# Nanobody design against a nuclear transport factor 2 family protein

The target is a nuclear transport factor 2 family protein from Cellvibrionaceae.

Target sequence: MTPQALVELVTSFYHLFESGNAEAAADLLSEDIEWHNPMPEQIPFGGEYRGRAAVIAYWTELMAALEMGPMEVDQMVAQDDTVVVVGRESSTARSTGKEYQIHWVHLYKITDGKIVYVREYNHTAAMLQAFV

Starting nanobody, numbered sequentially rather than by an antibody scheme: QVQLQESGGGLVQAGGSLRLSCKASGIIFDILSVTWYRQAPGKERELVALILKSGHTVTVDSVKGRFTISRDNVQNTVYLEMNNLKPEDTAVYYCNAWDQEEFEDYWGQGTQVTVSS

Predicted structure:
């Protein structure tokens, strides 16, 4: 895939996810998808997930814990099999009603036209303040 | 006014083939990503295949090797070629076009595909 095609695939993934088409978004993932979102224990989601079903379950936990604002993508960089996305979000922890605002990075690896690896890099200190 | 028109559905015997078309009007077609979805009675709509504006394709595992998505930017048309059809492929098939720059979704009205055993 060209760098442009990689960026387009990841952009379509975000679109499907944000439009409420979680199952369609999961179809862009490989069956053996590895998804990583390290979080401190006070945050009720995150960790490591393997397989589409586990990732969908993680998304369900995420939506149960957060009232999410829209994702804002600032930049995408693609090289070889990798896409790095820099963006922002503002979300509210449902348990406390507290809001956070962060910049984040998502790293994607793509093989045979499917996402095979995701790692989220979040400003977890800022997020933690909303959960305590 | 953007319009998507599906065609090519119908009744076919198991093992047979159909070619669906999704023709777009009222928009610059080569900037669109196009997705075929299907919805069987009593089931949720599911993605079948996606073609990006670059021409890269994604096909779900259940139809991989049997269905092929392609686009013709001169004819403003996306095709879904369906081979070795099975009764479980019976559904209404919808095309969706997405403009990544304007963040707009457009939907067709759907075309029925019925595969008899």
């Amino acid at each position: 895939m060209t760098p442009q095609a990689l960026v387009e695939l990841v952009t379509s993934f975000y679109h499907l996810f944000e439009s409420g088409n979680a199952e369609a978004a999961a179809d862009l993932l490989s069956e053996d998808i590895e998804w990583h979102n390290p979080m401190p224990e006070q945050i009720p989601f995150g960790g490591e997930y393997r397989g589409r079903a586990a990732v969908i379950a993680y998304w369900t936990e995420l939506m149960a814990a957060l009232e999410m604002g829209p994702m804002e993508v600032d930049q995408m960089v693609a090289q070889d099999d990798t896409v790095v996305v820099v963006g922002r979000e503002s979300s509210t922890a449902r348990s406390t009603g507290k809001e956070y605002q962060i910049h984040w990075v998502h790293l994607y690896k793509i093989t045979d036209g499917k996402i095979v690896y995701v790692r989220e890099y979040n400003h977890t200190a800022a997020m933690l303040q909303a959960f305590v | 006014q953007v319009q998507l028109q599906e065609s090519g559905g119908g009744l076919v015997q198991a093992g047979g083939s159909l070619r669906l078309s999704c023709k777009a009007s009222g928009i610059i077609f080569d900037i669109l990503s196009v997705t075929w979805y299907r919805q069987a009675p009593g089931k949720e709509r599911e993605l079948v295949a996606l073609i990006l504006k670059s021409g890269h394709t994604v096909t779900v595992d259940s139809v991989k090797g049997r269905f092929t998505i392609s686009r013709d930017n001169v004819q403003n048309t996306v095709y879904l070629e369906m081979n070795n059809l099975k009764p479980e492929d019976t559904a209404v098939y919808y095309c969706n076009a997405w403009d990544q720059e304007e963040f707009e979704d457009y939907w067709g009205q759907g075309t029925q595909v019925t595969v008899s055993s």

All structures and binding effects described here are computed, and none is measured.

## CDR2 and the neighboring loops

Candidate 1 changes binder leucine 52 to threonine and valine 58 to alanine, both in CDR2. The model expects binding to fall relative to the starting design, which is the initial running best. There, Leu52 rests against target Glu8 and Leu9, while Val58 only grazes target Leu9, Asp27, Gly113 and Lys114. The mutant yields no reliable pose, so its contacts are unknown. Both replacements remove nonpolar surface, which may leave the area around target Leu9 poorly covered, but their effects cannot be separated.

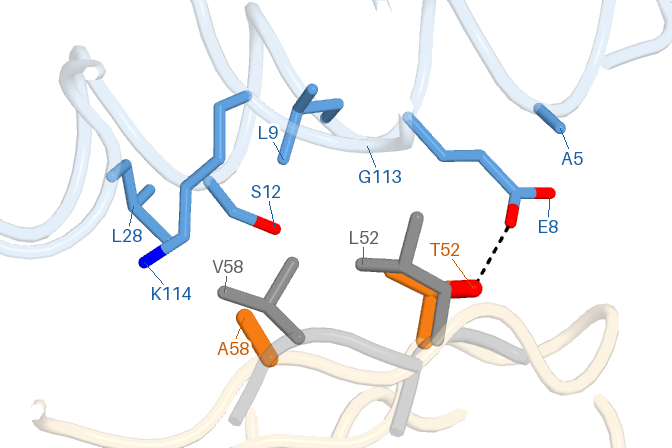
Leucine 52 to threonine and valine 58 to alanine near target Glu8, Leu9 and Lys114, with old side chains in gray, new ones in orange and target residues in blue. The close-ups each come from a single predicted structure, whose polar contacts are dashed; some don't hold up in repeat predictions, and the text doesn't count them.

Candidate 2 combines leucine 52 to serine with tryptophan 98 to leucine in CDR3. Its predicted association with the target is disfavored relative to the running best. Binder Trp98 lies along target Thr11, Ser12 and His15 and hydrogen bonds to the histidine. Leucine has neither the broad ring nor the hydrogen-bond donor of tryptophan, and serine offers little of the packing surface of Leu52. No dependable pose emerges, and either loss could be responsible.

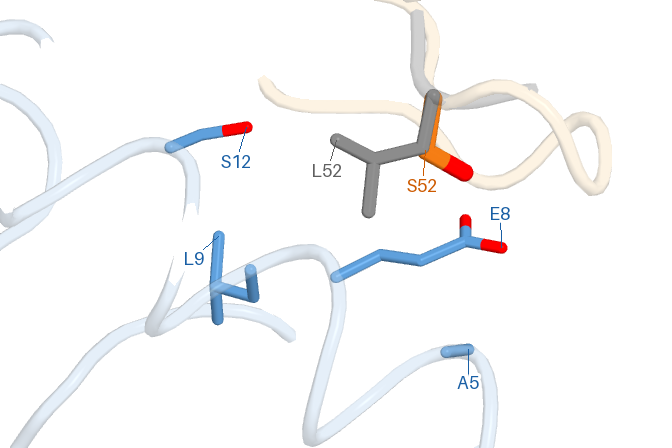
Leucine 52 to serine, overlaid on the earlier design's pose, with target Ala5, Glu8, Leu9 and Ser12.

Candidate 3 carries only leucine 50 to glutamine, in CDR2. Once this mutation is made, the modelled interaction is severely undermined. Binder Leu50 packs against target Leu28, a pairing of two aliphatic side chains that shields both from water. With glutamine, the nanobody cannot be placed with confidence. A likely explanation is that a polar amide is costly to bury against a leucine that offers no side-chain hydrogen bond in return.

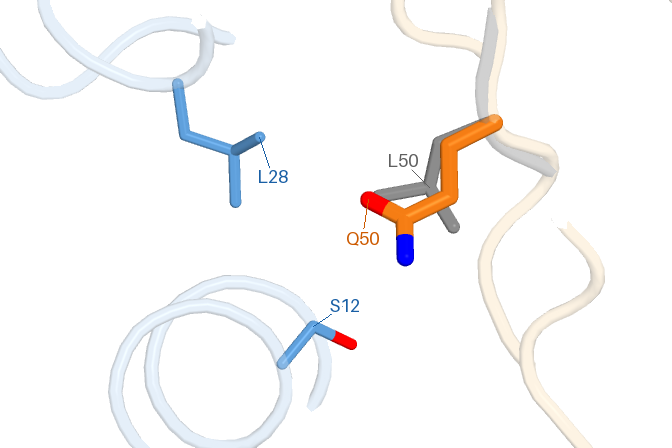
Leucine 50 to glutamine, overlaid on the earlier design's pose, with target Ser12 and Leu28.

Candidate 4 changes serine 33 to lysine in CDR1 and valine 58 to isoleucine. The prediction places it below the running best. Both original residues make only slight contact, binder Ser33 with target Ser12 and binder Val58 with the patch that includes target Lys114. Both replacements are larger, and the pose becomes uncertain. A long, charged lysine may be hard to accommodate near target Ser12, although the extra carbon at position 58 could also contribute.

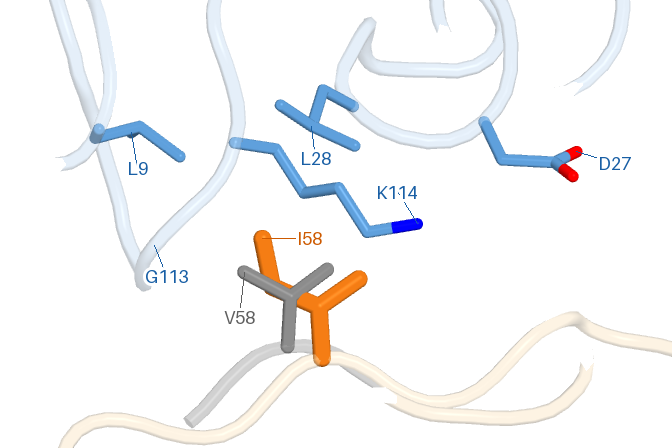
Valine 58 to isoleucine, with target Leu9, Asp27, Leu28, Gly113 and Lys114.

## The contact with target His15

Candidate 5 changes aspartate 105 to asparagine in CDR3, and the model expects weaker binding. Binder Asp105 forms a hydrogen bond with target His15. Asparagine has nearly the same shape and can also hydrogen bond, yet the mutant has no trustworthy pose. Since this is the only mutation, the result suggests that the carboxylate itself matters, perhaps because a charged acceptor is a stronger partner for the histidine than a neutral amide.

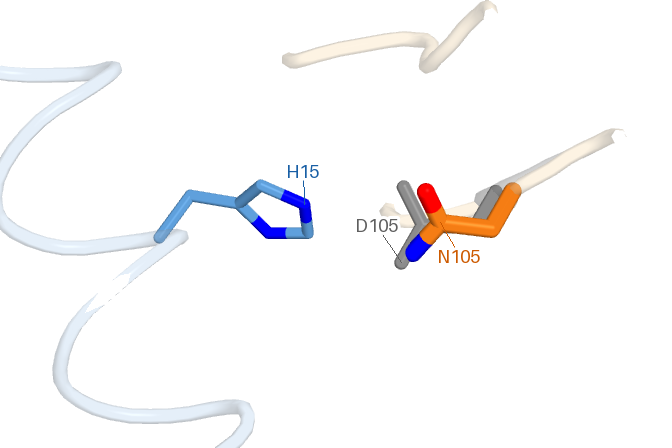
Aspartate 105 to asparagine, with target His15.

Candidate 6 pairs leucine 50 to tyrosine with aspartate 105 to leucine. Its computed association is strongly disfavored relative to the running best, and no convincing pose is found. Leucine at binder position 105 cannot hydrogen bond to target His15 through its side chain. Tyrosine at position 50 puts a larger, rigid ring with a polar tip where leucine meets target Leu28. Each position is sensitive when mutated alone, so both may contribute here.

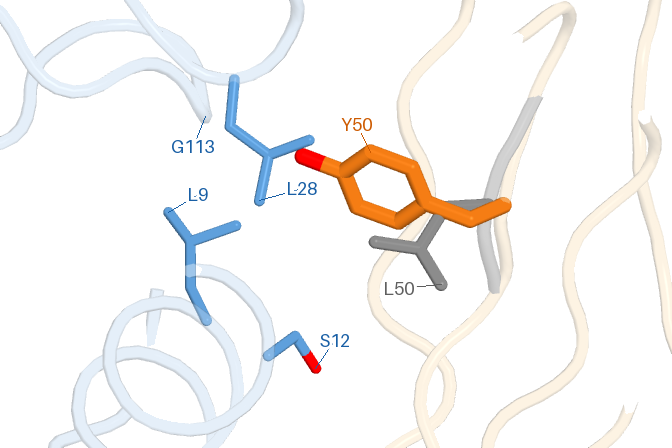
Leucine 50 to tyrosine, overlaid on the earlier design's pose, with target Leu9, Ser12, Leu28 and Gly113.

## The CDR2 loop around target Glu8

Candidate 7 changes lysine 53 to proline. Once it is made, the predicted interaction is greatly strengthened, and this candidate becomes the running best. Binder Lys53 packs against target Glu8 without forming a salt bridge, and Pro53 keeps that packing. Elsewhere, the hydrogen bond from binder Trp98 to target His15 disappears, so the contacts do not account for the gain. Proline restricts the backbone and may hold CDR2 in a shape that suits the target helix.

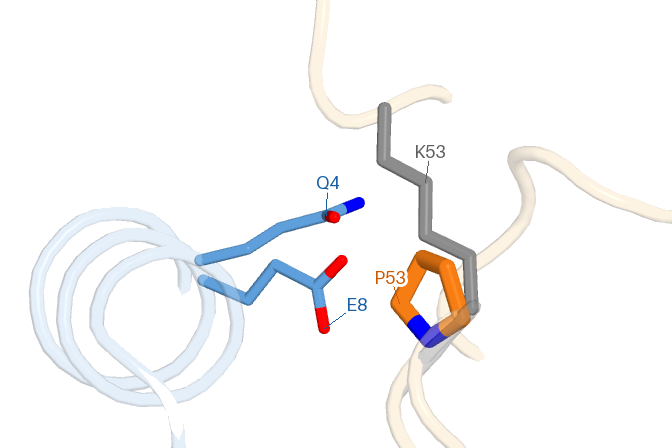
Lysine 53 to proline, with target Gln4 and Glu8.

Candidate 8 adds serine 54 to glycine and threonine 59 to serine, both in CDR2. The calculation places it below the running best, which now contains Pro53. In that design, binder Ser54 packs against target Ala5 and makes both a backbone and a side-chain hydrogen bond to target Glu8. Gly54 retains only the backbone bond. Binder position 59 merely brushes target Lys114 with either residue. The missing serine side chain is therefore the more plausible cause, though the mutations are not tested separately.

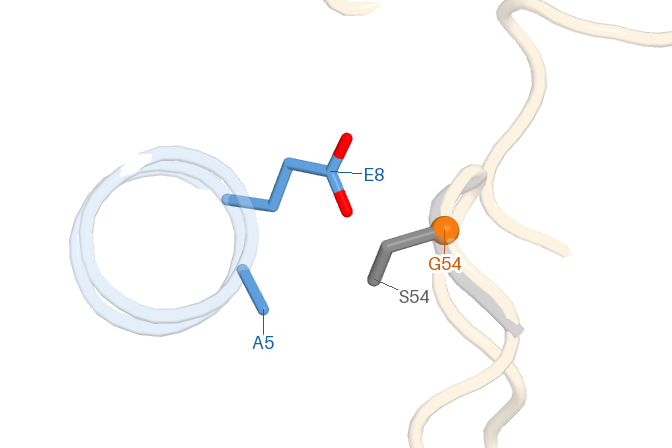
Serine 54 to glycine, with target Ala5 and Glu8.

Candidate 9 changes leucine 52 to isoleucine, for which the model expects binding to fall. Binder Leu52 contacts target Glu8 and Leu9, whereas Ile52 contacts target Ala5 and Glu8. Binder His56 gains packing against target Gly113, apparently without compensating. The two isomers are similarly hydrophobic, but isoleucine branches closer to the backbone. This suggests that the position depends on shape, and particularly on how the side chain meets target Leu9.

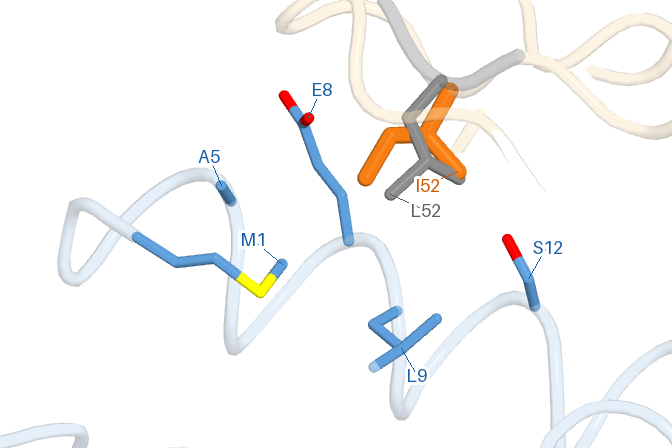
Leucine 52 to isoleucine, with target Met1, Ala5, Glu8, Leu9 and Ser12.

Candidate 10 combines serine 54 to alanine with aspartate 105 to arginine. Its predicted association is heavily disfavored relative to the running best, and its pose is unresolved. Alanine lacks the hydroxyl with which binder Ser54 engages target Glu8. Arginine replaces binder Asp105, which both packs against and hydrogen bonds to target His15, with a longer side chain of opposite charge. Disturbing two polar anchors together may explain the size of the drop.

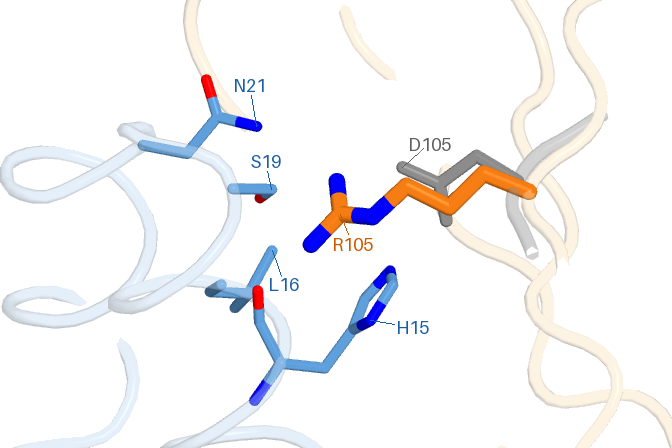
Aspartate 105 to arginine, overlaid on the earlier design's pose, with target His15, Leu16, Ser19 and Asn21.

## The rim and center of the interface

Candidate 11 changes isoleucine 31 to asparagine in CDR1 and glutamate 101 to aspartate in CDR3. With these mutations, the modelled interaction is strengthened, and both are carried forward in a new running best. Neither binder position has a persistent target contact before or after, so the contacts offer no explanation. An indirect effect on loop conformation is possible, but it cannot be assigned to either mutation.

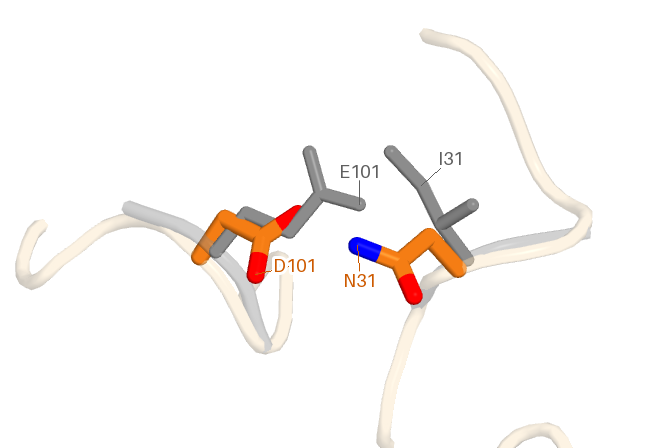
Isoleucine 31 to asparagine and glutamate 101 to aspartate, with no target residue close enough to be drawn.

Candidate 12 changes leucine 50 to alanine and returns proline 53 to lysine. The prediction places it far below the running best, with no reliable pose. Alanine is probably too short to reproduce the packing of binder Leu50 against target Leu28, and the reversion removes the proline beside target Glu8 that is favored in candidate 7. Although the causes are mixed here, every candidate so far with a polar, larger or smaller residue at position 50 is predicted to fare much worse.

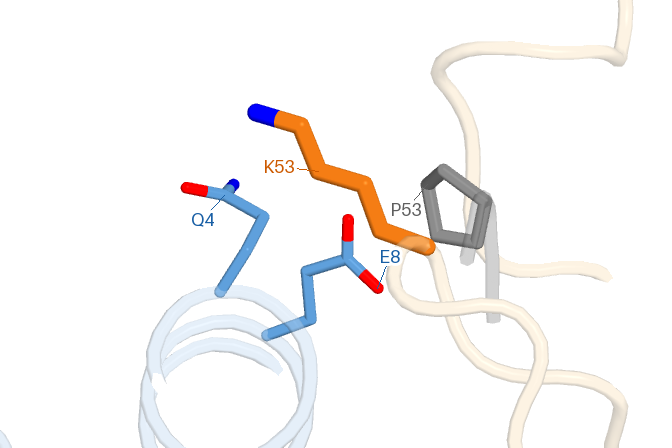
Proline 53 to lysine, overlaid on the earlier design's pose, with target Gln4 and Glu8.

Candidate 13 introduces histidine 56 to aspartate in CDR2 and phenylalanine 103 to aspartate in CDR3. The model expects binding to rise, and the running best acquires both mutations. Binder His56 packs against target Met1 and Gly113 and hydrogen bonds to the Gly113 backbone, while Asp56 keeps only the Met1 contact. Binder Phe103 lies against target His15 and Glu18, while Asp103 only skims His15.

The mutated residues thus lose contacts, and other parts of the interface rearrange. Binder Ser33 gains a hydrogen bond to target Ser12, binder Val58 packs against target Lys114, and binder Trp98 recovers its hydrogen bond to target His15. In exchange, Trp98 loses its packing against target Ser12, and binder Gln100 loses its packing against target Glu8 and its hydrogen bond to Ser12. Removing two rings may let the nanobody settle more favorably, but neither mutation can be credited alone.

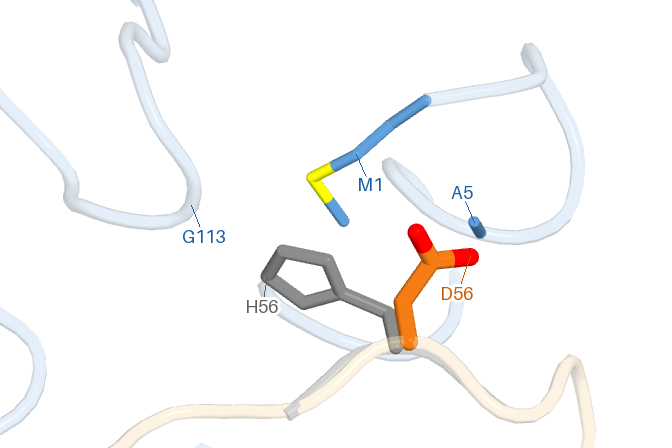
Histidine 56 to aspartate, with target Met1, Ala5 and Gly113.

Candidate 14 changes leucine 52 to phenylalanine and valine 58 to tyrosine. Its computed association is sharply disfavored relative to the running best. Binder Phe52 still contacts target Glu8 and Leu9. Binder Tyr58 keeps the valine's contact with target Lys114, adds packing against target Leu28 and hydrogen bonds to the backbone of target Asp27.

These local gains come with losses elsewhere. Binder Leu50 no longer packs against target Leu28, binder Ser54 leaves target Ala5, and the bond between binder Ser33 and target Ser12 breaks. Binder Asp56 also comes close to the like charge of target Glu8. The two rings appear to push the nanobody out of its preferred fit, with Tyr58 possibly displacing Leu50 from its partner.

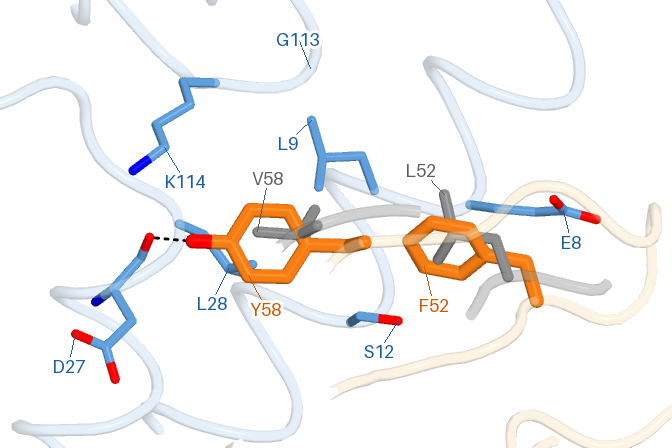
Valine 58 to tyrosine and leucine 52 to phenylalanine, with target Glu8, Leu9, Asp27, Leu28 and Lys114.

## The loops near target Thr11 and Ser12

Candidate 15 changes aspartate 30 to serine and serine 33 to threonine, both in CDR1. The predicted interaction is preserved at about the level of the running best, which remains unchanged. Binder position 30 has no lasting target contact with either residue. Binder Thr33 hydrogen bonds to target Ser12 just as Ser33 does, consistent with a site that accepts either small hydroxyl side chain.

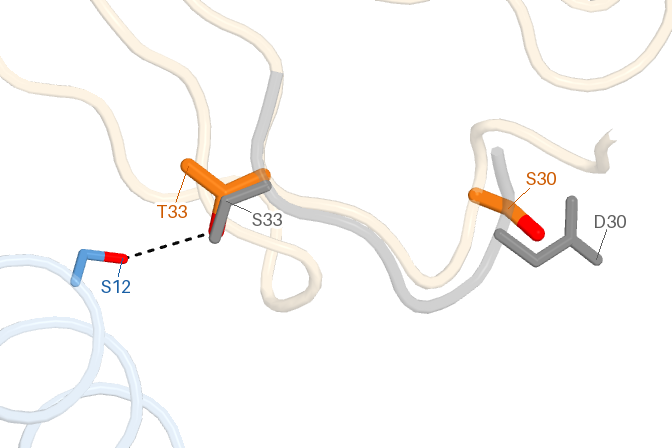
Serine 33 to threonine and aspartate 30 to serine, with target Ser12.

Candidate 16 pairs serine 33 to threonine with glutamine 100 to proline in CDR3. The calculation places it roughly level with the running best, and it is not adopted. Binder Thr33 again maintains the bond to target Ser12. Binder Gln100 by now makes only glancing contact with target Thr11, and Pro100 makes no steady contact, so little seems to be lost. This proline brings no evident benefit, unlike the one at position 53.

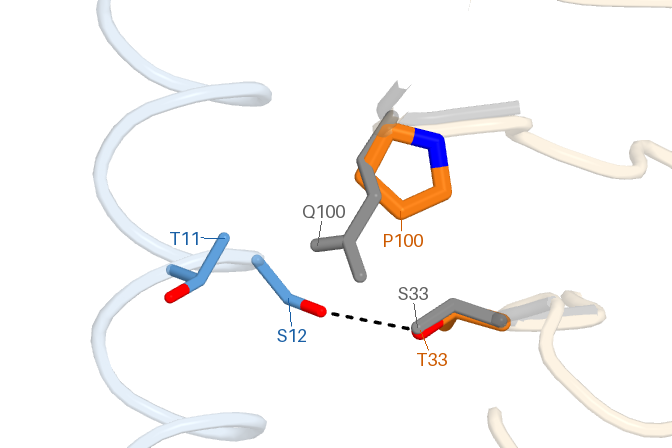
Serine 33 to threonine and glutamine 100 to proline, with target Thr11 and Ser12.

Candidate 17 carries serine 33 to threonine alone. The model expects binding to hold approximately steady, and the running best keeps Ser33. The hydrogen bond to target Ser12 persists, and the extra methyl group adds no contact. With this mutation close to neutral by itself, the accompanying changes at binder positions 30 and 100 in the preceding candidates are probably near neutral too.

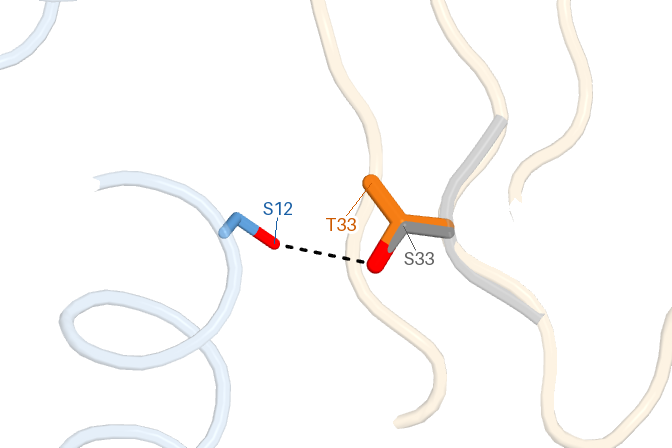
Serine 33 to threonine, with target Ser12.

## The interface as a whole

The best design overall is candidate 13, which carries Asn31, Pro53, Asp56, Asp101 and Asp103 in place of the starting residues. It is predicted to bind far better than the starting nanobody, and its interface is modelled with confidence.

Final sequence: QVQLQESGGGLVQAGGSLRLSCKASGIIFDNLSVTWYRQAPGKERELVALILPSGDTVTVDSVKGRFTISRDNVQNTVYLEMNNLKPEDTAVYYCNAWDQDEDEDYWGQGTQVTVSS

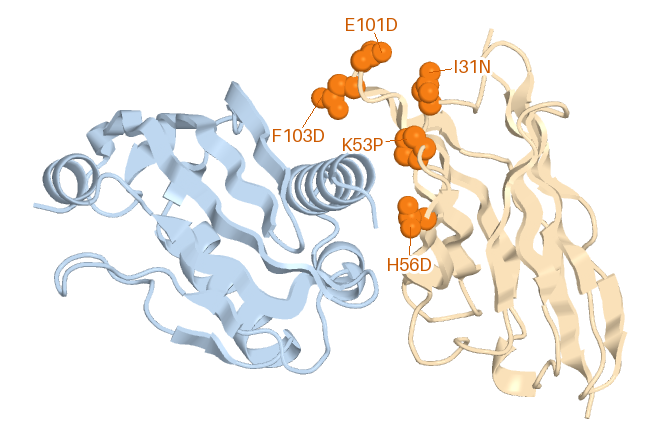
The whole final complex, with the target in pale blue, the binder in pale orange and side chains that differ from the start as orange spheres.

The predictions favor a binder that fits the target's helical surface with precisely shaped aliphatic side chains. Binder Leu50 covers target Leu28, and binder Leu52 meets target Glu8 and Leu9, where even isoleucine is predicted to be inferior. Proline is strongly preferred to lysine at position 53. Valine at position 58 rests against target Lys114, and no candidate replacing it improves, although each also carries another mutation.

The favored polar contacts are binder Ser54 with target Glu8, serine or threonine at binder position 33 with target Ser12, and binder Asp105 with target His15. Binder Trp98 adds a broad ring against target Thr11 and His15 and a further hydrogen bond to the histidine. In the framework, binder Leu47 and Val60 pack against target Ala24 and Asp27, respectively, and binder Asp61 forms a salt bridge with target Arg52 despite lying near target Glu31. These framework positions are untested.

The predictions favor Asp56 with Asp103, and Asn31 with Asp101, only as pairs, while binder positions 30 and 100 appear tolerant. They argue against replacing the leucines at 50 and 52, removing the hydroxyl at 54 or the carboxylate at 105, and crowding CDR2 with aromatic rings that gain local contacts at the expense of the surrounding fit.